# A helical minibinder against a Rieske domain protein

The surface covered by the binder is made of short strands and the loops between them, where exposed hydrophobic side chains lie among acidic and uncharged polar ones. It belongs to a Rieske [2Fe-2S] domain-containing protein from Marinilabiliaceae, and the 88-residue minibinder meets it with two helices. All structures and changes in binding described here are predictions, not measurements.

Target sequence: MNSQYLPKNSYIQRSLLLSIITNIIFLLSGCGDSNDFPERQFIGYIDLTDPNYSQKSIFIVRRDSYGNYLGINGVVVYKQGNQYYAFDIMCPYEKKETCSVEIDSDEETIVTCKCCGSTFLVASPDGDLISGPAPHGLKKYNTKVVQNTLIINSSY

Starting binder: KIYQIIIEQIARYQQEKQQIEQEIERAEQEYQRVEEEKKQGKNKRETILEILEIARRIRRLQKKLREVMRMLRILKILAALIEILLQW

Predicted structure:
């Protein structure tokens, strides 16, 4: 009597199924979670007739002209020509309320996180990482100018 | 006469202002070209650094422009005051 009818194929199928399941679980958890960066819904209004904003190409603002908080740690705004770029000042490496990027004292085109040393180009619409351990650039916010008001809002 | 010297200096600073504004316009056009290249993904790090250098140049030109405009404001005020005094 041939015992070759034992379900050897069931062990292979279970191994393949476990391998497939393991690979699926790994794929689901293998990459960094892009949702790890904190999210905060907000809309803010900056009065561009105010000399504190209109006379600067770059500024950090934590409250809008009505006292509303902006972003997670605050927002750095850069004026490029007739456009405004806005980024959260929370460092994407540290992800802490205590680790915000600061405007470089000698160069007002970059910001630097003093916690980790990462530098970011705020003169670019993407807030690109220039150097340091951060995994990507700054979190970008939407901007629109209506008359003399700069509107800054979360991406959604 | 002092008034005529002031008028001549106003004209010289106005010409310098226009030249700086043209340089800024050309630099902003270069910025847009390099930013478009960045969106296409070619040589991404090199285009980021090129954008940084263009932004630095624009910032220097903007600083120079503010100084020229400050000098123009001062000279125009002086000219207006002298015009008032000459009518007395």
């Amino acid at each position: 009597m041939n015992s070759q009818y034992l379900p050897k194929n069931s062990y292979i199928q279970r191994s393949l199924l476990l391998s497939i399941i393991t690979n699926i679980i790994f794929l689901l958890s293998g990459c960094g979670d892009s949702n790890d960066f904190p999210e905060r819904q907000f809309i803010g209004y900056i009065d561009l007739t105010d000399p504190n904003y209109s006379q600067k190409s770059i500024f950090i603002v934590r409250r809008d002209s009505y006292g509303n908080y902006l972003g997670i740690n605050g927002v750095v705004v850069y004026k490029q020509g007739n456009q405004y770029y806005a980024f959260d000042i929370m460092c994407p490496y540290e992800k802490k309320e205590t680790c915000s990027v600061e405007i470089d004292s000698d160069e007002e085109t970059i910001v630097t996180c003093k916690c980790c040393g990462s530098t970011f180009l705020v003169a670019s619409p993407d807030g690109d990482l220039i150097s340091g351990p951060a995994p990507h650039g700054l979190k970008k916010y939407n901007t629109k100018v209506v008359q003399n008001t700069l509107i800054i809002n979360s991406s959604y | 006469k002092i008034y005529q010297i002031i008028i001549e200096q106003i004209a010289r600073y106005q010409q310098e202002k226009q030249q700086i504004e043209q340089e800024i316009e050309r630099a902003e056009q270069e910025y847009q070209r390099v930013e478009e290249e960045k969106k296409q993904g070619k040589n991404k790090r090199e285009t980021i650094l090129e954008i940084l250098e263009i932004a630095r140049r624009i910032r220097r030109l903007q600083k120079k422009l503010r100084e020229v405009m400050r000098m123009l404001r001062i000279l125009k005020i002086l000219a207006a005051l002298i015009e008032i005094l000459l009518q007395w």

Each variant is made from, and compared with, the best design so far, called the incumbent. Swaps are always in the binder, and target residues are identified as such.

## The hydrophobic patch and its polar border

Following L52F+Q62D, the complex shows improved predicted binding. In the second helix, L52 rests only against target L121, whereas F52 also reaches target E107, I110 and I130. D62 makes no lasting contact, and binder R59 loses its salt bridge to target E108. Fuller coverage of the hydrophobic patch is a plausible cause, though the swaps are not separated. Both enter the incumbent.

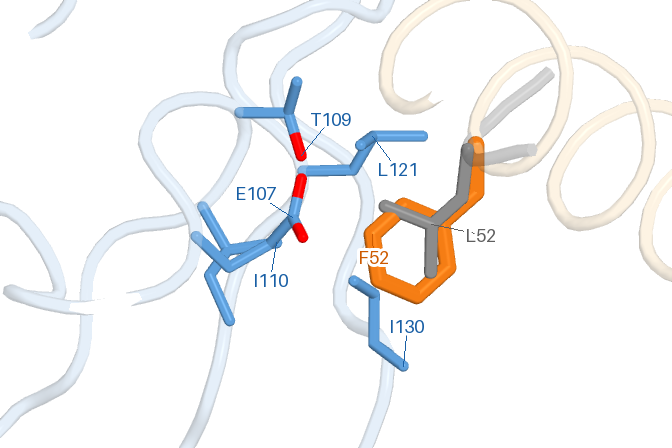
L52F beside target E107, I110, L121 and I130, with the old side chain gray, the new one orange and target residues blue. The close-ups each come from a single predicted structure, whose polar contacts are dashed; the text counts only contacts that most of the models share.

The Y31Q+R45Q+R59H variant's engagement with the target likely intensifies. Q31 and Q45 preserve their predecessors' hydrogen bonds to the backbone of target A123 and I130, respectively, and Q31 trades a bond to target Y85 for one to Q80. H59 keeps the arginine's bond to target Y78 but exchanges S57 for E108. Smaller polar residues appear sufficient here, although none can be credited alone. All three are carried forward.

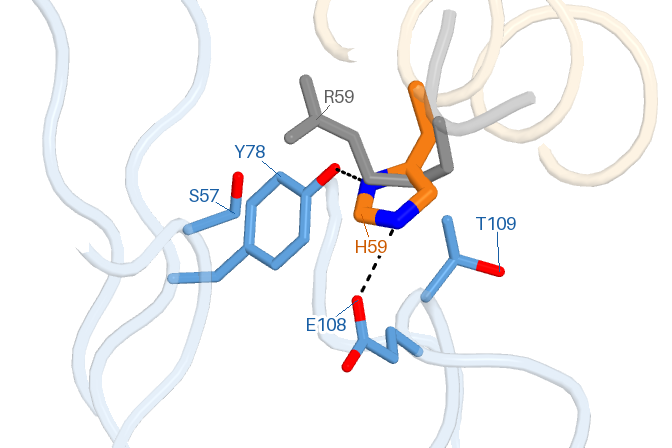
R59H among target S57, Y78, E108 and T109.

## The first helix and the neighbouring patch

With E28D+K38Q, the binder is predicted to hold the target more loosely. Position 28 is marginal to the interface with either acid. K38, however, forms salt bridges with target D126 and D128, while neutral Q38 only grazes D128. Leaving this acidic loop without its positive partner probably accounts for the decline.

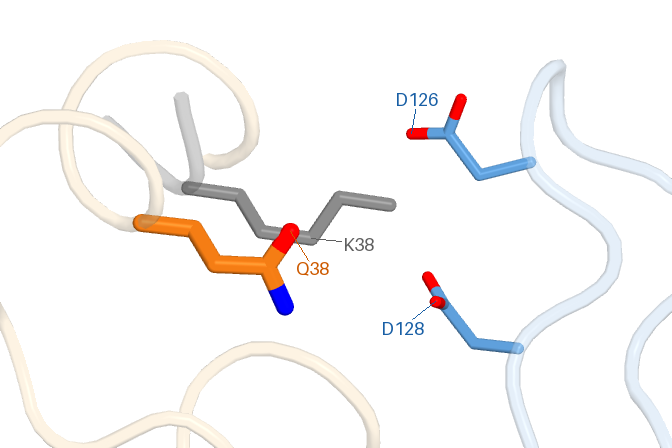
K38Q opposite target D126 and D128.

Following E35P+F52Y, modelled binding is severely impaired. E35 lies against target P125, a contact proline fails to keep. Y52 stays on the hydrophobic patch but loses target E107. Proline lacks the amide hydrogen needed for helical bonding and may distort the first helix, while the tyrosine hydroxyl may be awkward to accommodate; either could contribute.

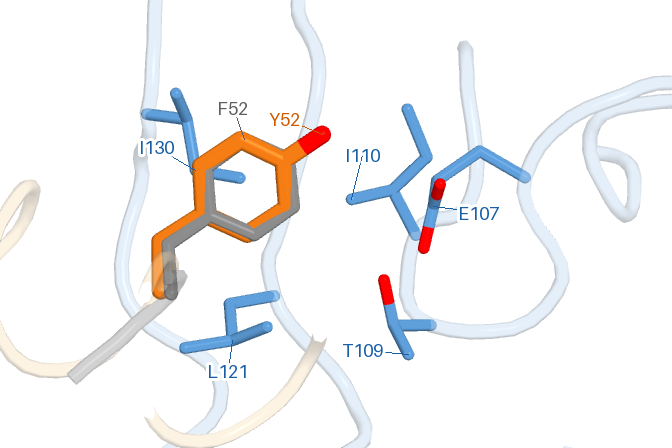
F52Y with target E107, I110, L121 and I130.

The E28L variant's engagement likely strengthens. The glutamate merely brushes target G81, whereas leucine settles against target Q80, and binder D62 gains a hydrogen bond to the G81 backbone. Glutamine has methylene groups beneath its amide, so even this polar residue can offer a surface to a nonpolar neighbour. The swap joins the incumbent.

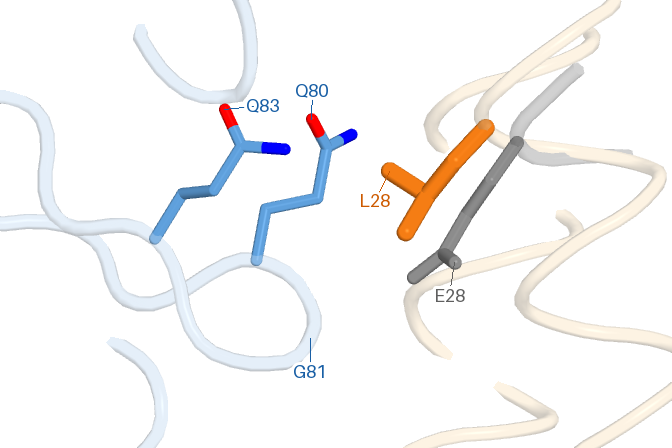
E28L near target Q80, G81 and Q83.

## Along the second helix

With A79L, the binder is expected to bind much like the incumbent. Neither alanine nor leucine has a sustained contact with the target from this distant part of the helix, so the added bulk has nothing there to engage. The swap is not retained.

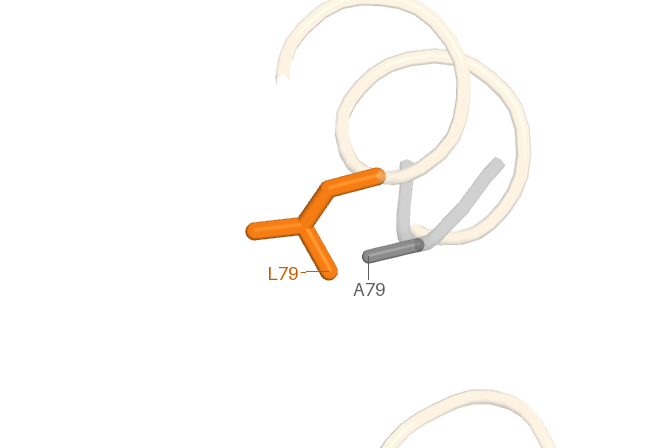
A79L, with no target residue close enough to be drawn.

Following L49M+A55Q, predicted binding deteriorates sharply. In the incumbent, L49 only skims target I130, while A55 sits against target A123. The variant cannot be placed reliably on the target, so its contacts offer no explanation. One possibility is that glutamine is too large for the space alanine occupies.

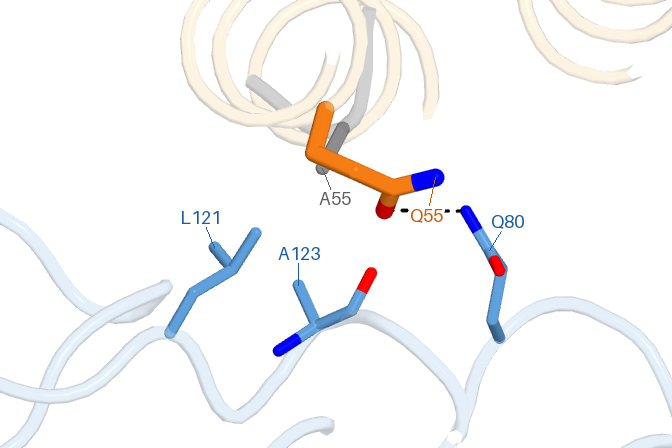
A55Q beside target Q80, L121 and A123.

The R56H+D62I variant's engagement likely fades greatly. R56 lies along target E107 and forms a salt bridge with it, and D62 bonds to the target G81 backbone. Again no dependable arrangement of the complex emerges. On chemical grounds, a shorter, mostly neutral histidine would replace the salt bridge poorly, and an isoleucine side chain cannot hydrogen-bond.

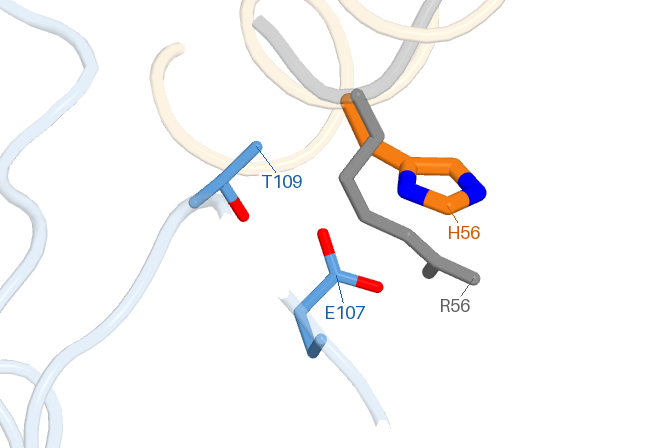
R56H facing target E107 and T109.

With L49Y, the binder is predicted to hold the target about as well as the incumbent. Tyrosine turns the leucine's glancing contact with target I130 into real packing, but without evident benefit. Position 49 seems peripheral to the patch, and leucine stays.

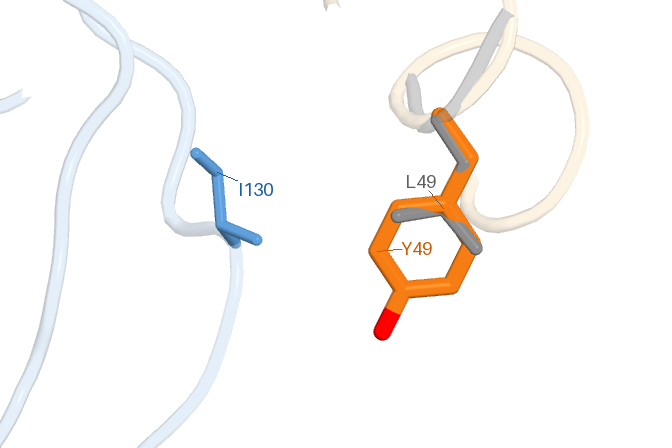
L49Y next to target I130.

## Around target Y78 and Q80

Following L28N+H59I, the complex shows greatly impaired predicted binding. N28 largely withdraws from target Q80. I59 touches target Y78 and T109 but cannot reproduce the histidine's hydrogen bonds to Y78 and E108, and binder D62 loses its backbone partner. The variant thus gives up both nonpolar packing and polar bonding, in unknown proportions.

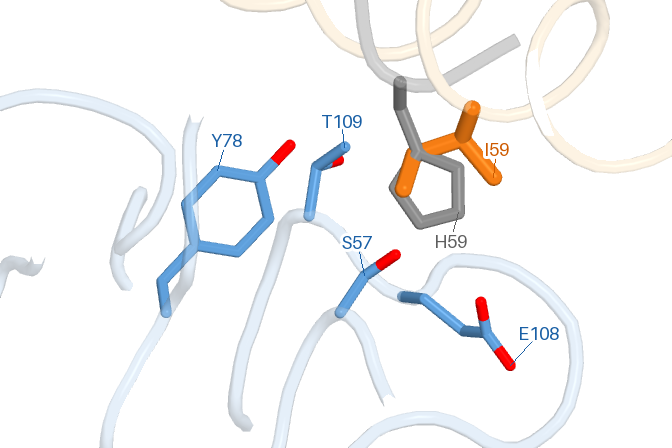
H59I among target S57, Y78, E108 and T109.

The Q31N+F52M variant's engagement likely weakens. Asparagine, one methylene shorter than glutamine, loses the hydrogen bonds to target Q80 and the A123 backbone. Methionine retains target L121 and I130 but not E107 or I110, and binder Q45 loses its backbone bond. Each swap preserves general chemistry, which suggests that reach and shape also matter.

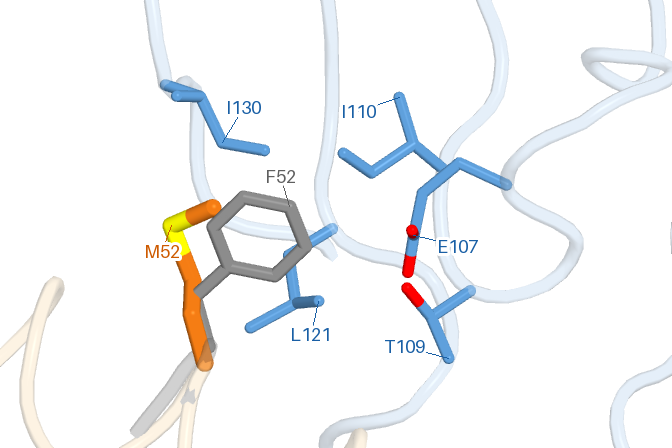
F52M with target E107, I110, L121 and I130.

With I58T+D62R, the binder is expected to bind more loosely. I58 rests against target Q80, which the smaller threonine scarcely reaches. R62 abandons the target G81 backbone to lie along Q80 and bond with it, while binder Q31 loses its own bond to that residue. The arginine may displace an existing partner rather than add support.

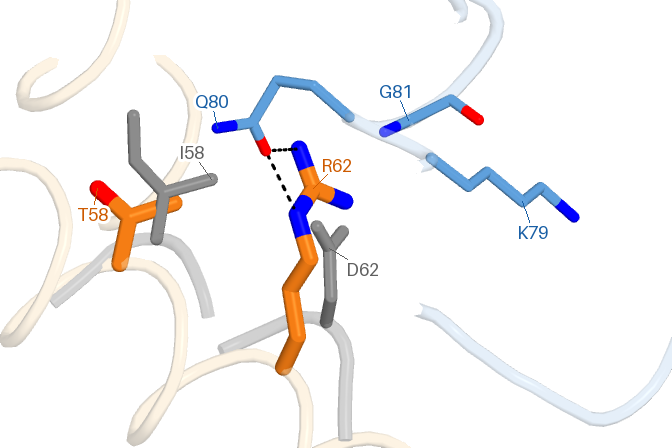
I58T+D62R around target K79, Q80 and G81.

## Target L121 and the flanking loops

Following L49K+F52W, predicted binding is essentially unchanged. K49 has no persistent target contact. W52 covers the same target residues as phenylalanine and adds a hydrogen bond to target T109. The patch apparently accepts a larger aromatic ring, but the pair offers no net advantage and is not adopted.

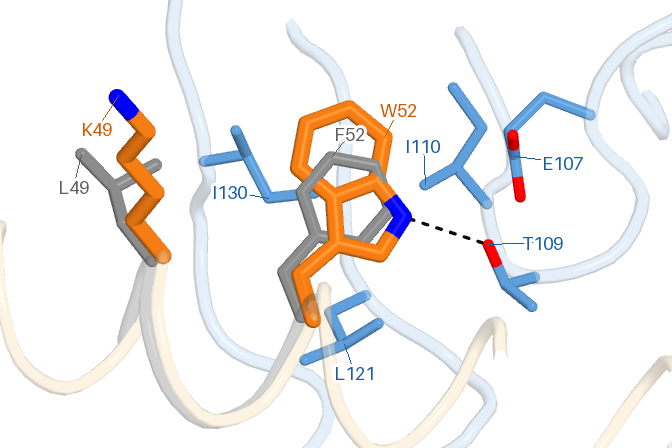
F52W, from L49K+F52W, with target E107, T109, I110, L121 and I130.

The L49R+F52E+R56Y variant's engagement likely diminishes. R49 finds no regular partner. E52 loses target E107 and I110 and puts a carboxylate against the hydrophobic L121 and I130. Y56 still touches target E107 but cannot form a salt bridge, and binder H59 loses its bond to target E108. Adding negative charge and removing a salt bridge both seem ill suited to this acid-bordered patch.

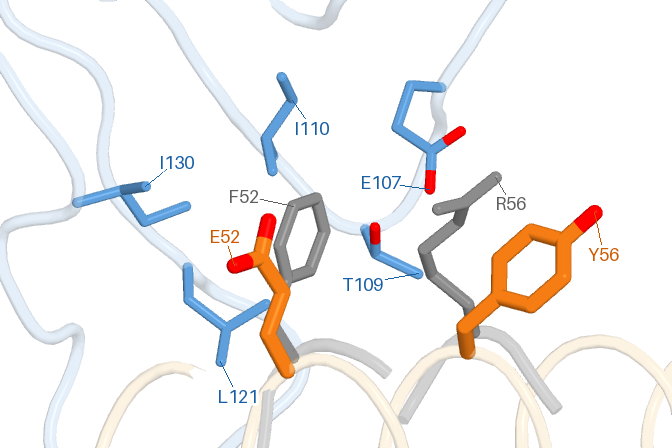
F52E and R56Y near target E107, T109, I110, L121 and I130.

With H59T+R66Q, the binder is predicted to bind far more loosely. T59 keeps the hydrogen bond to target Y78 but loses E108 and T109. Q66 gives up the arginine's bond to target S57 and only brushes target S54 and Q55. A new salt bridge between binder K63 and target E108 apparently does not compensate.

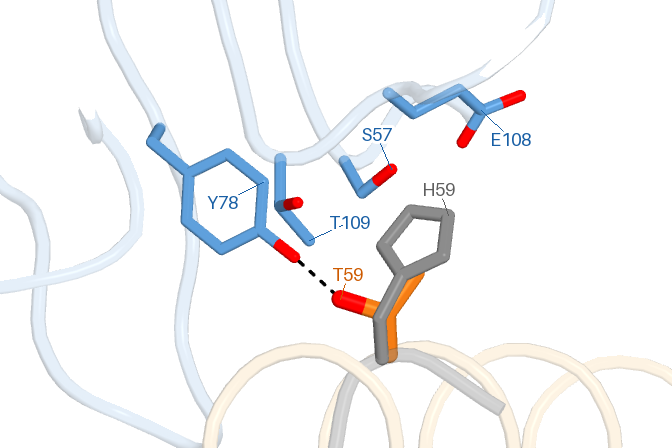
H59T among target S57, Y78, E108 and T109.

Following L28W+K38R, modelled binding is impaired. W28 keeps target Q80 and adds packing against Q83 and a hydrogen bond to Y85. R38 preserves the salt bridges to target D126 and D128 but not the lysine's close packing against D128, and binder Q45 loses its backbone bond. With gains and losses mixed, the contacts do not clearly explain the result.

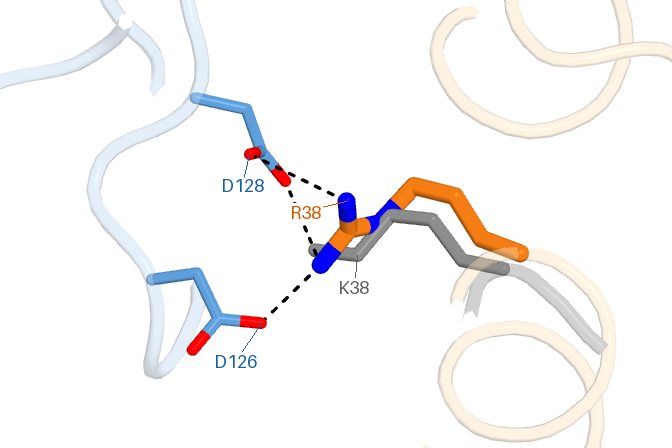
K38R opposite target D126 and D128.

The L49F+I51T variant's engagement likely falls steeply. F49 makes no stable target contact, and T51 still touches target L121, though with less nonpolar surface than isoleucine. Binder Q31 and Q45 both lose their bonds to the target backbone. Because position 49 tolerates tyrosine, suspicion falls on the threonine, which may alter how the helices sit, but it is not tested alone.

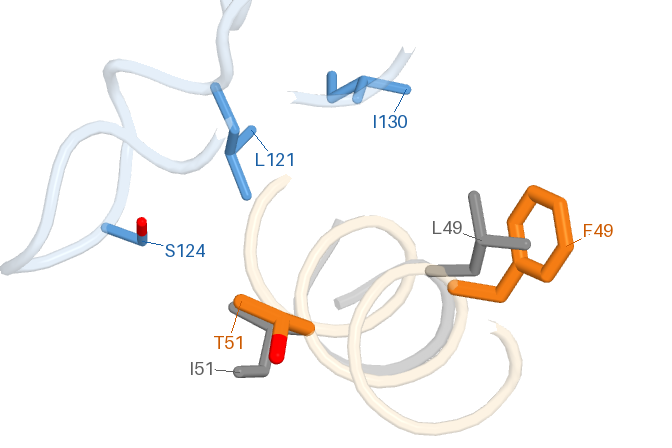
L49F+I51T beside target L121, S124 and I130.

With H59M, the binder is expected to hold the target more loosely. Methionine retains contact with target T109 but loses the hydrogen bonds to Y78 and E108, and the salt bridge that binder K63 gains to E108 does not make up the difference. This isolated swap, in agreement with the isoleucine and threonine variants, suggests that the site favors a side chain able to bond to both partners.

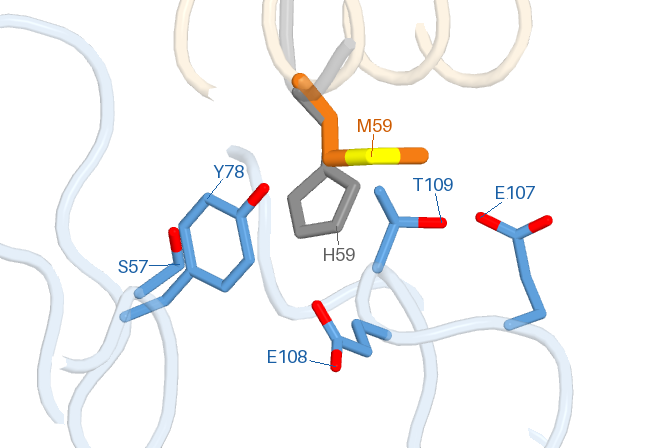
H59M among target S57, Y78, E107, E108 and T109.

## The assembled interface

The best design overall carries E28L+Y31Q+R45Q+L52F+R59H+Q62D. It is predicted to bind far better than the starting binder, and its interface is modelled with confidence.

Final binder: KIYQIIIEQIARYQQEKQQIEQEIERALQEQQRVEEEKKQGKNKQETILEIFEIARRIHRLDKKLREVMRMLRILKILAALIEILLQW

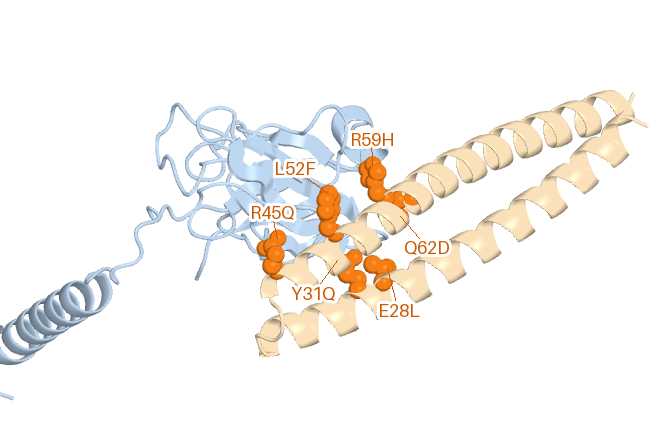
The whole final complex, with the target pale blue, the binder pale orange and side chains that differ from the start as orange spheres.

On the hydrophobic patch formed by target I110, L121 and I130, the predictions favor phenylalanine at binder position 52, with tryptophan an apparent alternative. It is flanked by isoleucine at 51 and by a small residue at 55, against target A123. Around target Q80 they favor medium-sized aliphatic side chains, leucine at 28 and isoleucine at 58.

At the polar border, the favored binder residues are K38 for target D126 and D128, R56 for target E107, and H59 for target Y78 and E108. Glutamines at 31 and 45 reach the target backbone, as does D62, and R66 bonds to target S57. The evidence is most direct at 28 and 59, since the other preferences rest on combined swaps.

The predictions discourage proline within the first helix, loss of positive charge opposite the acidic loops, shorter side chains at 31, 51 or 58, added bulk at 55, an acid at 52 and nonpolar residues at 59. Enlarging side chains at the margin of the interface or beyond it, as at 49 and 79, brings no predicted gain.